Target, acyl-coenzyme A thioesterase THEM4: MDQINCNNLKPVKAVSSHAGCLLCGNQNPLSMHLNFAVDEQQVVHANFKAHDMLQGYQGMVHGGVICALLDSAMTHCLFNLAIEAVTGELTVKFVLPVPCRANLELRAWVEKSTNPLYFLKAELSENNKLLAGAQAKFMRTK

Starting nanobody, numbered sequentially along the chain: QVQLQESGGGLVQAGGSLRLSCAASGNTYGANNVGWYRQAPGKEREFVAAINFLGITNYADSVKGRFTISRDNAKNTVYLQMNSLKPEDTAVYYCASTARRYWGQGTQVTVSS

A model of the two together, with the target as the first chain:
């Protein structure tokens, strides 16, 4: 559905324990500085311009970086809900190659929960074309 | 794999009420994260109301105080109670599951003055 207007995005604030995070931390000089925001249905979004420093195979973003991007998006769903949790299981499906210089969109959401487990999904796309998807189990820590 | 079916639309006079239903099938959690959207002729589809897996609700400013979203987990169904209806509420109403991956076919609501 490409006719939906999602202009009411609100920033997601990461917990202080993530200040050194590779994806979103302000205190990590290697940080990608992702900025996550949440929409009206509690879907977390971020945009990210890939670059050559993230390369695995020549011209392509490293598969491990793709996993980190997807995990970070799902983690921010739980930050938005003030839930402290750690990733217990992550499954990633690589659908299409991700070129360096791609203009990427991350989307993540909580599918369901059975305390202390939270089941999350995430998608990495460009121009509404799915490049990779993830599902994960997160375990609440507090 | 989730299927959504809207019902409850119709013609109503201004000031009246309608209740829309969004029944989810295909899994037991399809109604956990549901949003209602509407599209009037010649306009973009716009957000109306949402309820998440925790029961937290969100409303567009134009409907706050008049519309109430709720869920019956036993029936895997989400409801939109629409009170104090106005002609500008006239639209096709759609429900969408988590991340707007699954959509219903829509139900017409027409509010006459």
């Amino acid at each position: 559905m490409d006719q939906i207007n999602c202009n009411n995005l609100k920033p997601v604030k990461a917990v202080s324990s993530h200040a050194g995070c590779l994806l979103c931390g302000n205190q990590n000089p290697l940080s990608m500085h992702l900025n996550f925001a949440v929409d009206e249905q509690q879907v977390v979004h971020a945009n990210f311009k890939a670059h050559d420093m993230l390369q695995g195979y020549q011209g392509m973003v490293h598969g491990g970086v793709i996993c980190a991007l997807l995990d970070s998006a799902m983690t921010h769903c739980l930050f938005n809900l003030a839930i402290e949790a750690v990733t217990g299981e992550l499954t990633v499906k690589f659908v299409l190659p991700v070129p360096c210089r791609a203009n990427l969109e991350l989307r993540a959401w909580v599918e369901k929960s059975t305390n202390p487990l939270y089941f999350l999904k995430a998608e990495l796309s460009e121009n509404n074309k799915l490049l990779a998807g993830a599902q994960a189990k997160f375990m609440r820590t507090k | 794999q989730v299927q959504l079916q809207e019902s409850g639309g119709g013609l109503v006079q201004a000031g009246g009420s309608l209740r829309l239903s969004c029944a989810a099938s295909g899994n037991t959690y399809g109604a956990n994260n549901v949003g209602w959207y509407r599209q009037a002729p010649g306009k973009e589809r716009e957000f109306v109301a949402a309820i998440n897996f925790l029961g937290i609700t969100n409303y567009a400013d134009s409907v706050k105080g008049r519309f109430t979203i709720s869920r019956d987990n036993a029936k895997n169904t989400v409801y939109l109670q629409m009170n104090s209806l106005k002609p500008e509420d006239t639209a096709v109403y759609y429900c969408a599951s988590t991340a707007r991956r699954y959509w219903g076919q829509g139900t017409q609501v027409t509010v006459s003055s």

Nothing was measured at the bench; all structures and effects on binding are a model's predictions.

## Candidate 1: Ser97

The first substitution was serine 97 to tyrosine, in the binder's CDR3 loop, where the serine grazed target Gln41. For this variant, predicted affinity fell sharply relative to the starting design. No reliable binding arrangement emerged, possibly because an aromatic ring needed more room than the site offered. The starting design remained the current lead.

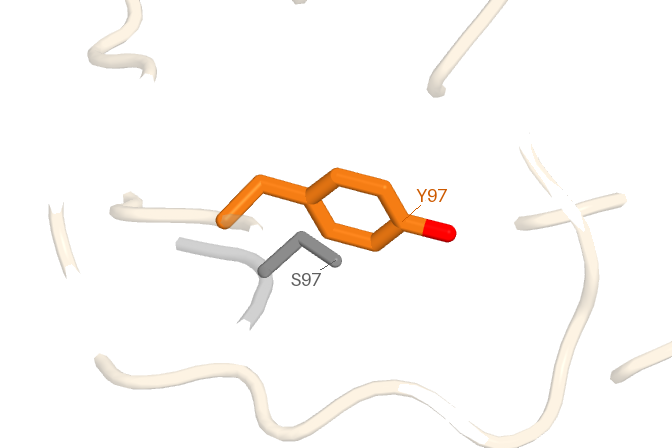
Serine 97 to tyrosine, with the old side chain gray and the new one orange; target residues, blue in these close-ups, are too distant to appear here. The close-ups each come from a single predicted structure, whose polar contacts are dashed; the text goes by what most predictions agree on, which may be fewer bonds.

## Candidate 2: Asn33

Asparagine 33 to leucine altered a CDR1 residue that hydrogen-bonded to the backbone of target Val110. With leucine, the binder's computed affinity dropped steeply. The complex could not be modelled with confidence. Leucine resembles asparagine in size but has no amide, so losing the hydrogen bond was a likely cause.

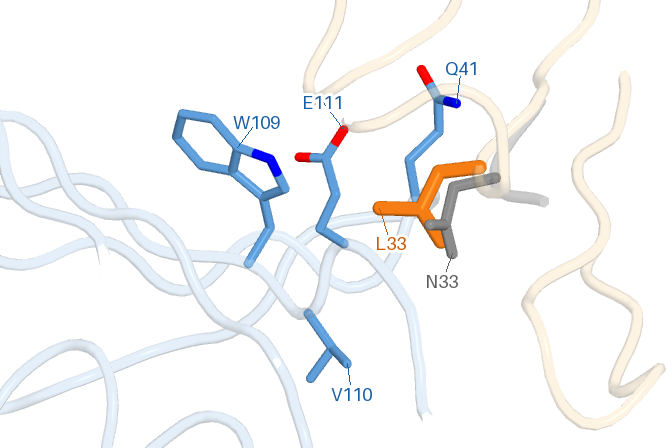
Asparagine 33 to leucine, laid onto the earlier design's pose beside target Gln41, Trp109, Val110 and Glu111.

## Candidate 3: Thr98

In CDR3, threonine 98 to isoleucine replaced a side chain resting against target Trp109. The substitution rendered the binder more potent in predicted binding, and this candidate became the current lead.

Ile98 kept the Trp109 contact and also reached target Gln41 and Val43. Binder Asn33 gained a hydrogen bond to the backbone of target Glu111, while binder Tyr29 lost its packing against that residue. Isoleucine is branched like threonine but larger and nonpolar, which probably suited the valine and tryptophan surface.

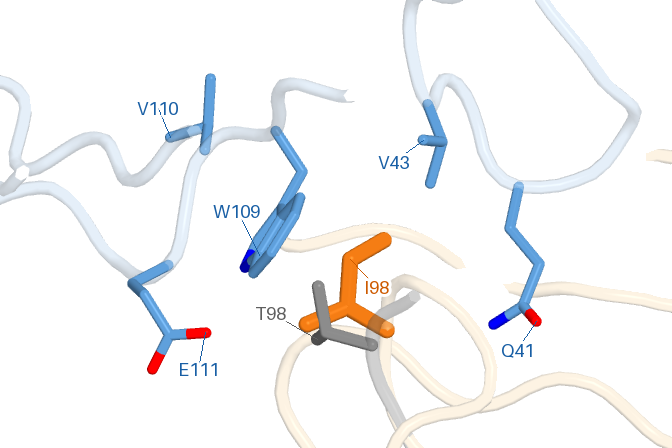
Threonine 98 to isoleucine, with target Gln41, Val43, Trp109, Val110 and Glu111.

## Candidate 4: Ala50

Alanine 50 to leucine enlarged a CDR2 residue in faint contact with target Glu40 and Gln41. For the leucine variant, modelled affinity fell far below that of the current lead. The binder found no convincing placement, suggesting that the space beside the alanine was too tight for leucine.

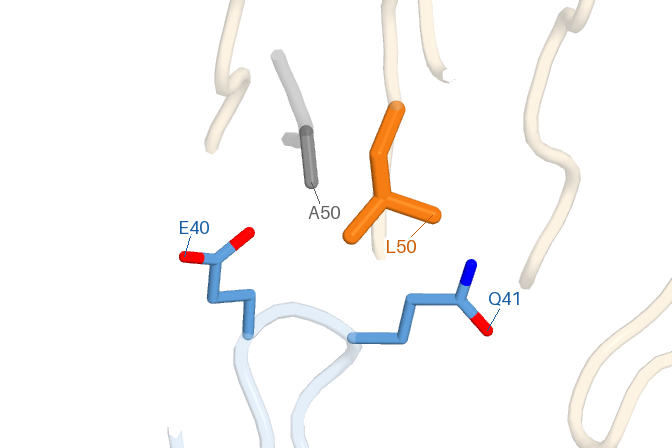
Alanine 50 to leucine, with target Glu40 and Gln41.

## Candidate 5: Ala99

Alanine 99 to glycine removed a CDR3 methyl group. The alanine lay against target Trp109, and its backbone hydrogen-bonded to target Arg107. With glycine, expected affinity fell greatly.

The backbone bond survived, but neither position 99 nor binder Arg101 still packed against Trp109, although binder Tyr37 gained contact with target Glu40. The missing methyl and a more flexible loop may both have contributed.

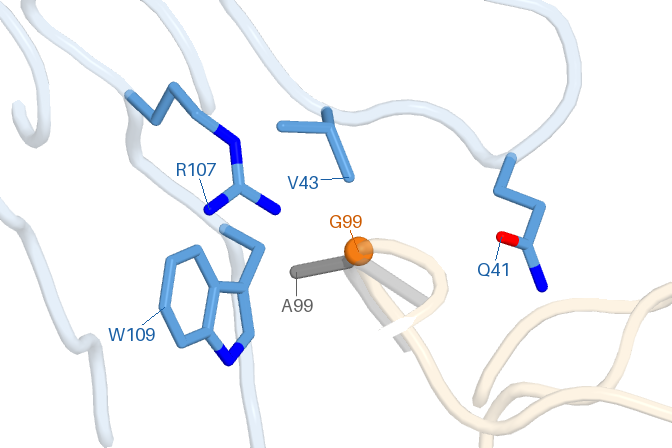
Alanine 99 to glycine, with target Gln41, Val43, Arg107 and Trp109.

## Candidate 6: Val34

Valine 34 to phenylalanine changed a CDR1 residue that only brushed target Gln41. It rendered the binder much less potent in predicted binding, and no trustworthy complex was obtained. This position usually points into a nanobody's core, so the ring may have disturbed the loop's support.

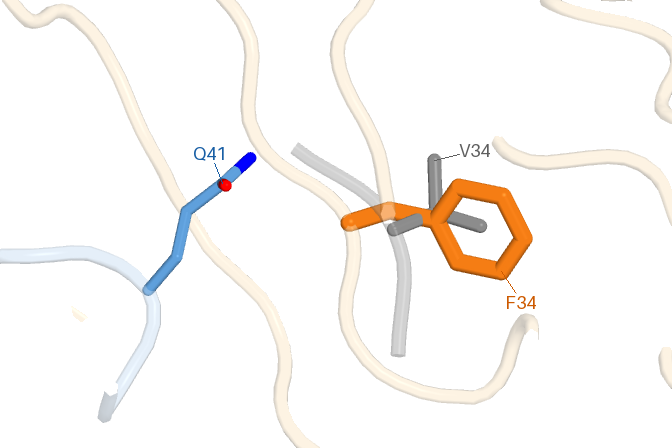
Valine 34 to phenylalanine, with target Gln41.

## Candidate 7: Asn33

Asparagine 33 to phenylalanine replaced the binder amide that now bonded to the backbone of target Val110 and Glu111. For this variant, computed affinity fell relative to the current lead.

Phe33 made no lasting target contact. Binder Phe53 traded target Leu81 and Ser113 for Glu111, and binder Tyr29 left target Lys112. Binder Tyr37 and Ile56 picked up target Glu40 and Gln42, respectively. As with leucine, the likely problem was a side chain unable to hydrogen-bond to the target's backbone.

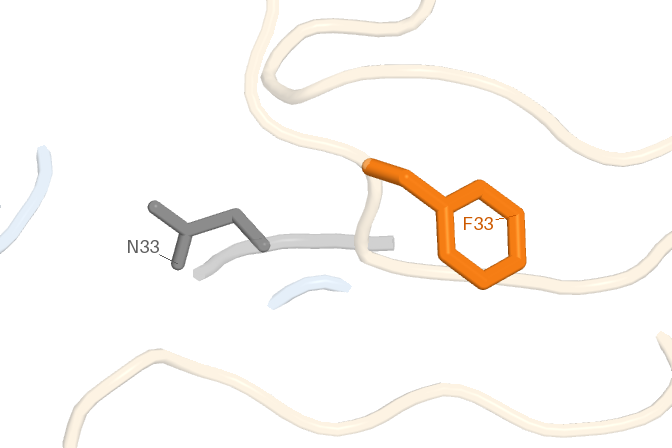
Asparagine 33 to phenylalanine, with the old binder laid onto the new pose and no target residue near enough to draw.

## Candidate 8: Tyr102

Tyrosine 102 to valine changed a CDR3 residue with no persistent target contact. With valine, predicted affinity rose, and the candidate became the current lead, retaining Ile98.

Val102 made no steady contact either. The backbones of binder Ser97 and Ala99 gained hydrogen bonds to target Gln41, while binder Tyr37 lost its bond to Gln41 and settled against target Glu40. The benefit was presumably indirect, perhaps arising from how the β-branched valine positioned the loop.

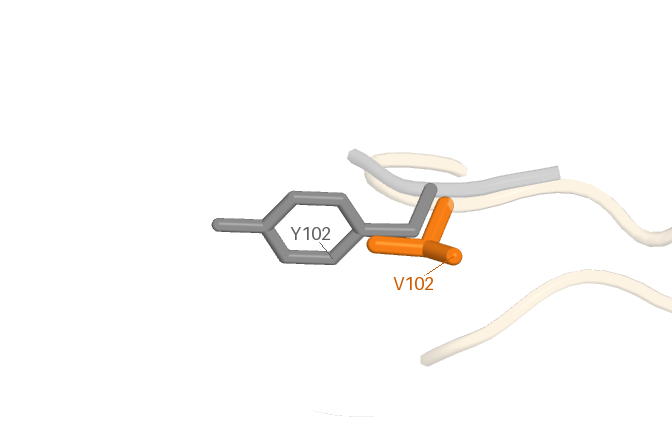
Tyrosine 102 to valine, with no target residue close enough to show.

## Candidate 9: Gly35

Glycine 35 to alanine added a methyl group at the end of CDR1, where the glycine scarcely met target Gln41. The substitution made the binder less potent in modelled binding. Ala35 did pack against Gln41, but an added contact need not be favorable: the methyl may have crowded a glutamine already held by hydrogen bonds.

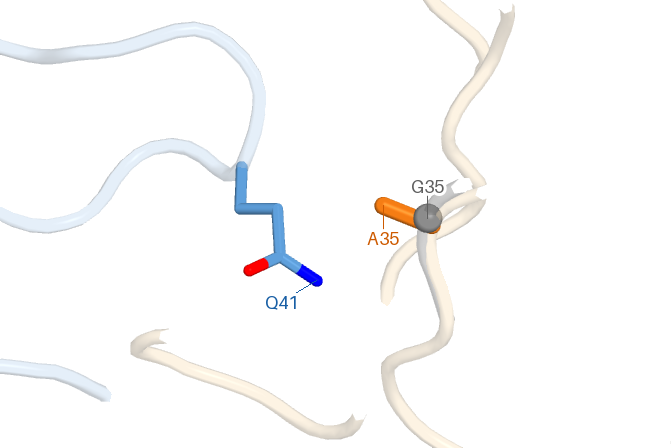
Glycine 35 to alanine, with target Gln41.

## Candidate 10: Arg100

Arginine 100 to alanine shortened a CDR3 residue that leaned on target Ile4, formed salt bridges with target Asp39 and Glu40, and bonded through its backbone to target Gln41. For the alanine variant, predicted affinity rose. It became the current lead, retaining Ile98 and Val102.

Ala100 had no stable target contact, and the binder shifted. Its Tyr29, Asn32 and Tyr37 gained hydrogen bonds to target Lys112, the Glu111 backbone and Gln41, respectively. Binder Tyr37 and Leu54 lost their respective packing against target Ile4 and Leu81, and binder Arg45 lost a backbone bond to target Asn5. Salt bridges can cost much in desolvation and side-chain freedom, and removing the arginine may have allowed a better overall fit.

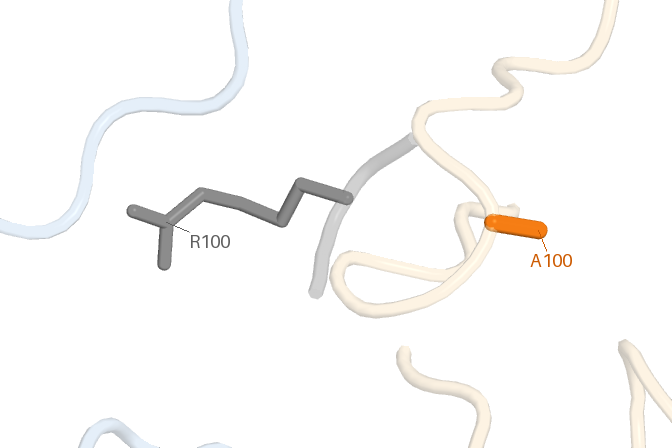
Arginine 100 to alanine, with the old binder laid onto the new pose and no target residue within drawing range.

## Candidate 11: Phe53

Phenylalanine 53 to tyrosine added a hydroxyl to a CDR2 ring nestled among target Leu81, Val110, Lys112, Ser113 and Tyr118. With tyrosine, computed affinity fell.

The ring kept only Val110 and Lys112, and binder Tyr29 lost its packing and hydrogen bond with Lys112. This partly hydrophobic pocket probably accommodated the hydroxyl poorly.

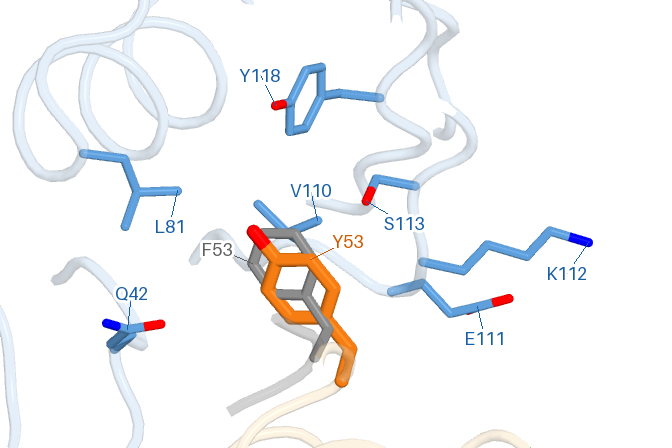
Phenylalanine 53 to tyrosine, with target residues including Leu81, Val110, Lys112, Ser113 and Tyr118.

## Candidate 12: Ala99

Alanine 99 to valine enlarged the CDR3 residue that touched target Trp109 and bonded through its backbone to target Arg107. It rendered the binder far less potent in predicted binding.

Val99 preserved both interactions, but binder Tyr29 let go of target Lys112. Binder Asn33 switched its hydrogen bond from the backbone of target Val110 to that of Gln41, which binder Ala50 now also contacted. Taken with the glycine result, this suggested that a methyl fitted here, whereas more bulk displaced contacts elsewhere.

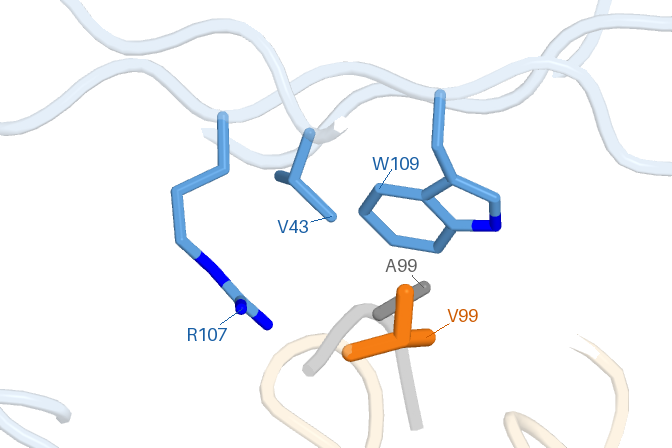
Alanine 99 to valine, with target Val43, Arg107 and Trp109.

## Candidate 13: Ser97

Serine 97 to proline changed a CDR3 residue lightly touching target Ile4 and Gln41. For this variant, expected affinity fell far below that of the current lead. No dependable binding geometry was found. Proline restricts the backbone and removes its amide hydrogen, so it may, like the bulky tyrosine, have distorted the loop near Gln41.

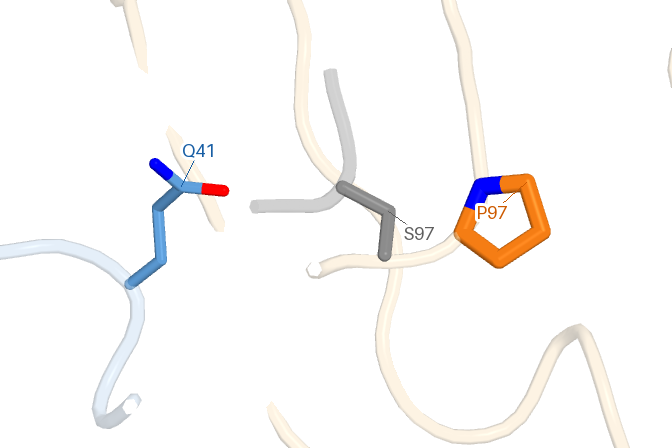
Serine 97 to proline, with target Gln41.

## Candidate 14: Gly35

Glycine 35 to isoleucine placed a branched side chain where CDR1 skimmed target Gln41. With isoleucine, modelled affinity dropped sharply. The binder could not be placed reliably. Alanine had done less harm, consistent with crowding that worsened with size.

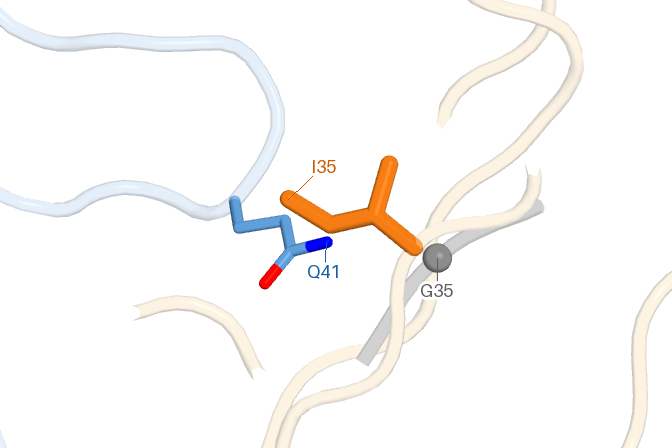
Glycine 35 to isoleucine, laid onto the earlier design's pose beside target Gln41.

## Candidate 15: Tyr29

Tyrosine 29 to aspartate replaced a CDR1 ring that lay against target Glu111 and Lys112 and hydrogen-bonded to the lysine. The substitution left the binder much less potent in predicted binding.

Asp29 touched both residues and formed a salt bridge with Lys112, but brought its negative charge close to Glu111. Elsewhere, binder Tyr37 regained target Ile4, binder Arg101 formed a salt bridge with target Glu123, and binder Ile98 lost target Asp39. Repulsion and the loss of the broad ring probably outweighed the gains.

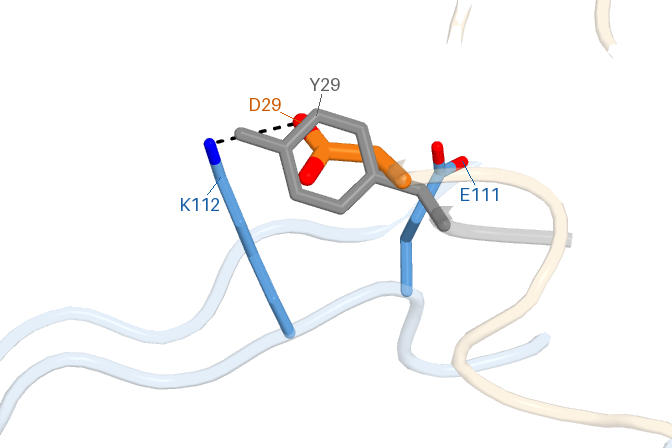
Tyrosine 29 to aspartate, with target Glu111 and Lys112.

## What the predictions favored

The best design was candidate 10, combining threonine 98 to isoleucine, tyrosine 102 to valine and arginine 100 to alanine. It was predicted to bind far better than the starting nanobody, with a confidently modelled interface.

Final sequence: QVQLQESGGGLVQAGGSLRLSCAASGNTYGANNVGWYRQAPGKEREFVAAINFLGITNYADSVKGRFTISRDNAKNTVYLQMNSLKPEDTAVYYCASIAARVWGQGTQVTVSS

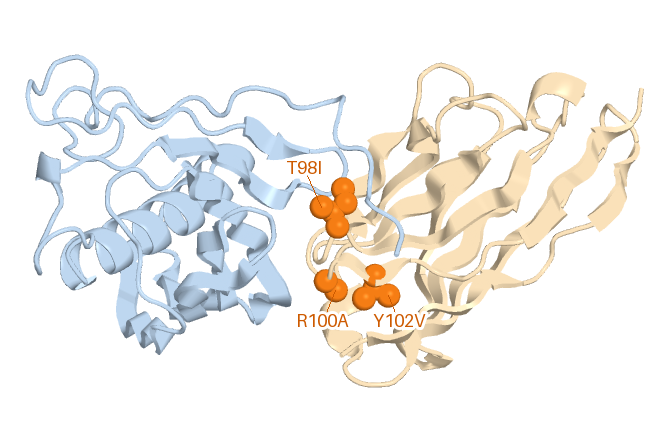
The whole final complex, with the target pale blue, the binder pale orange and the side chains that differ from the start as orange spheres.

The predictions favored closely fitted nonpolar side chains on the binder: Phe53 in the pocket around target Leu81, Val110 and Tyr118; Ile98 against target Ile4, Cys6, Asp39, Gln41 and Val43; and Ala99 on target Trp109. In CDR1, they favored aromatic Tyr29 beside target Glu111 and Lys112, and the Asn33 amide on the backbone of target Val110. Binder Tyr37, Phe47 and Asn58 held target Glu40 and Gln41, though these positions were never varied. Smaller residues were preferred at binder positions 100 and 102, apparently for indirect reasons.

The changes to avoid in the binder were added bulk at positions 34, 35, 50 and 97 around target Gln41, proline at 97, glycine or valine at 99, a hydrophobic residue at 33, a hydroxyl on the ring at 53, and a negative charge at 29.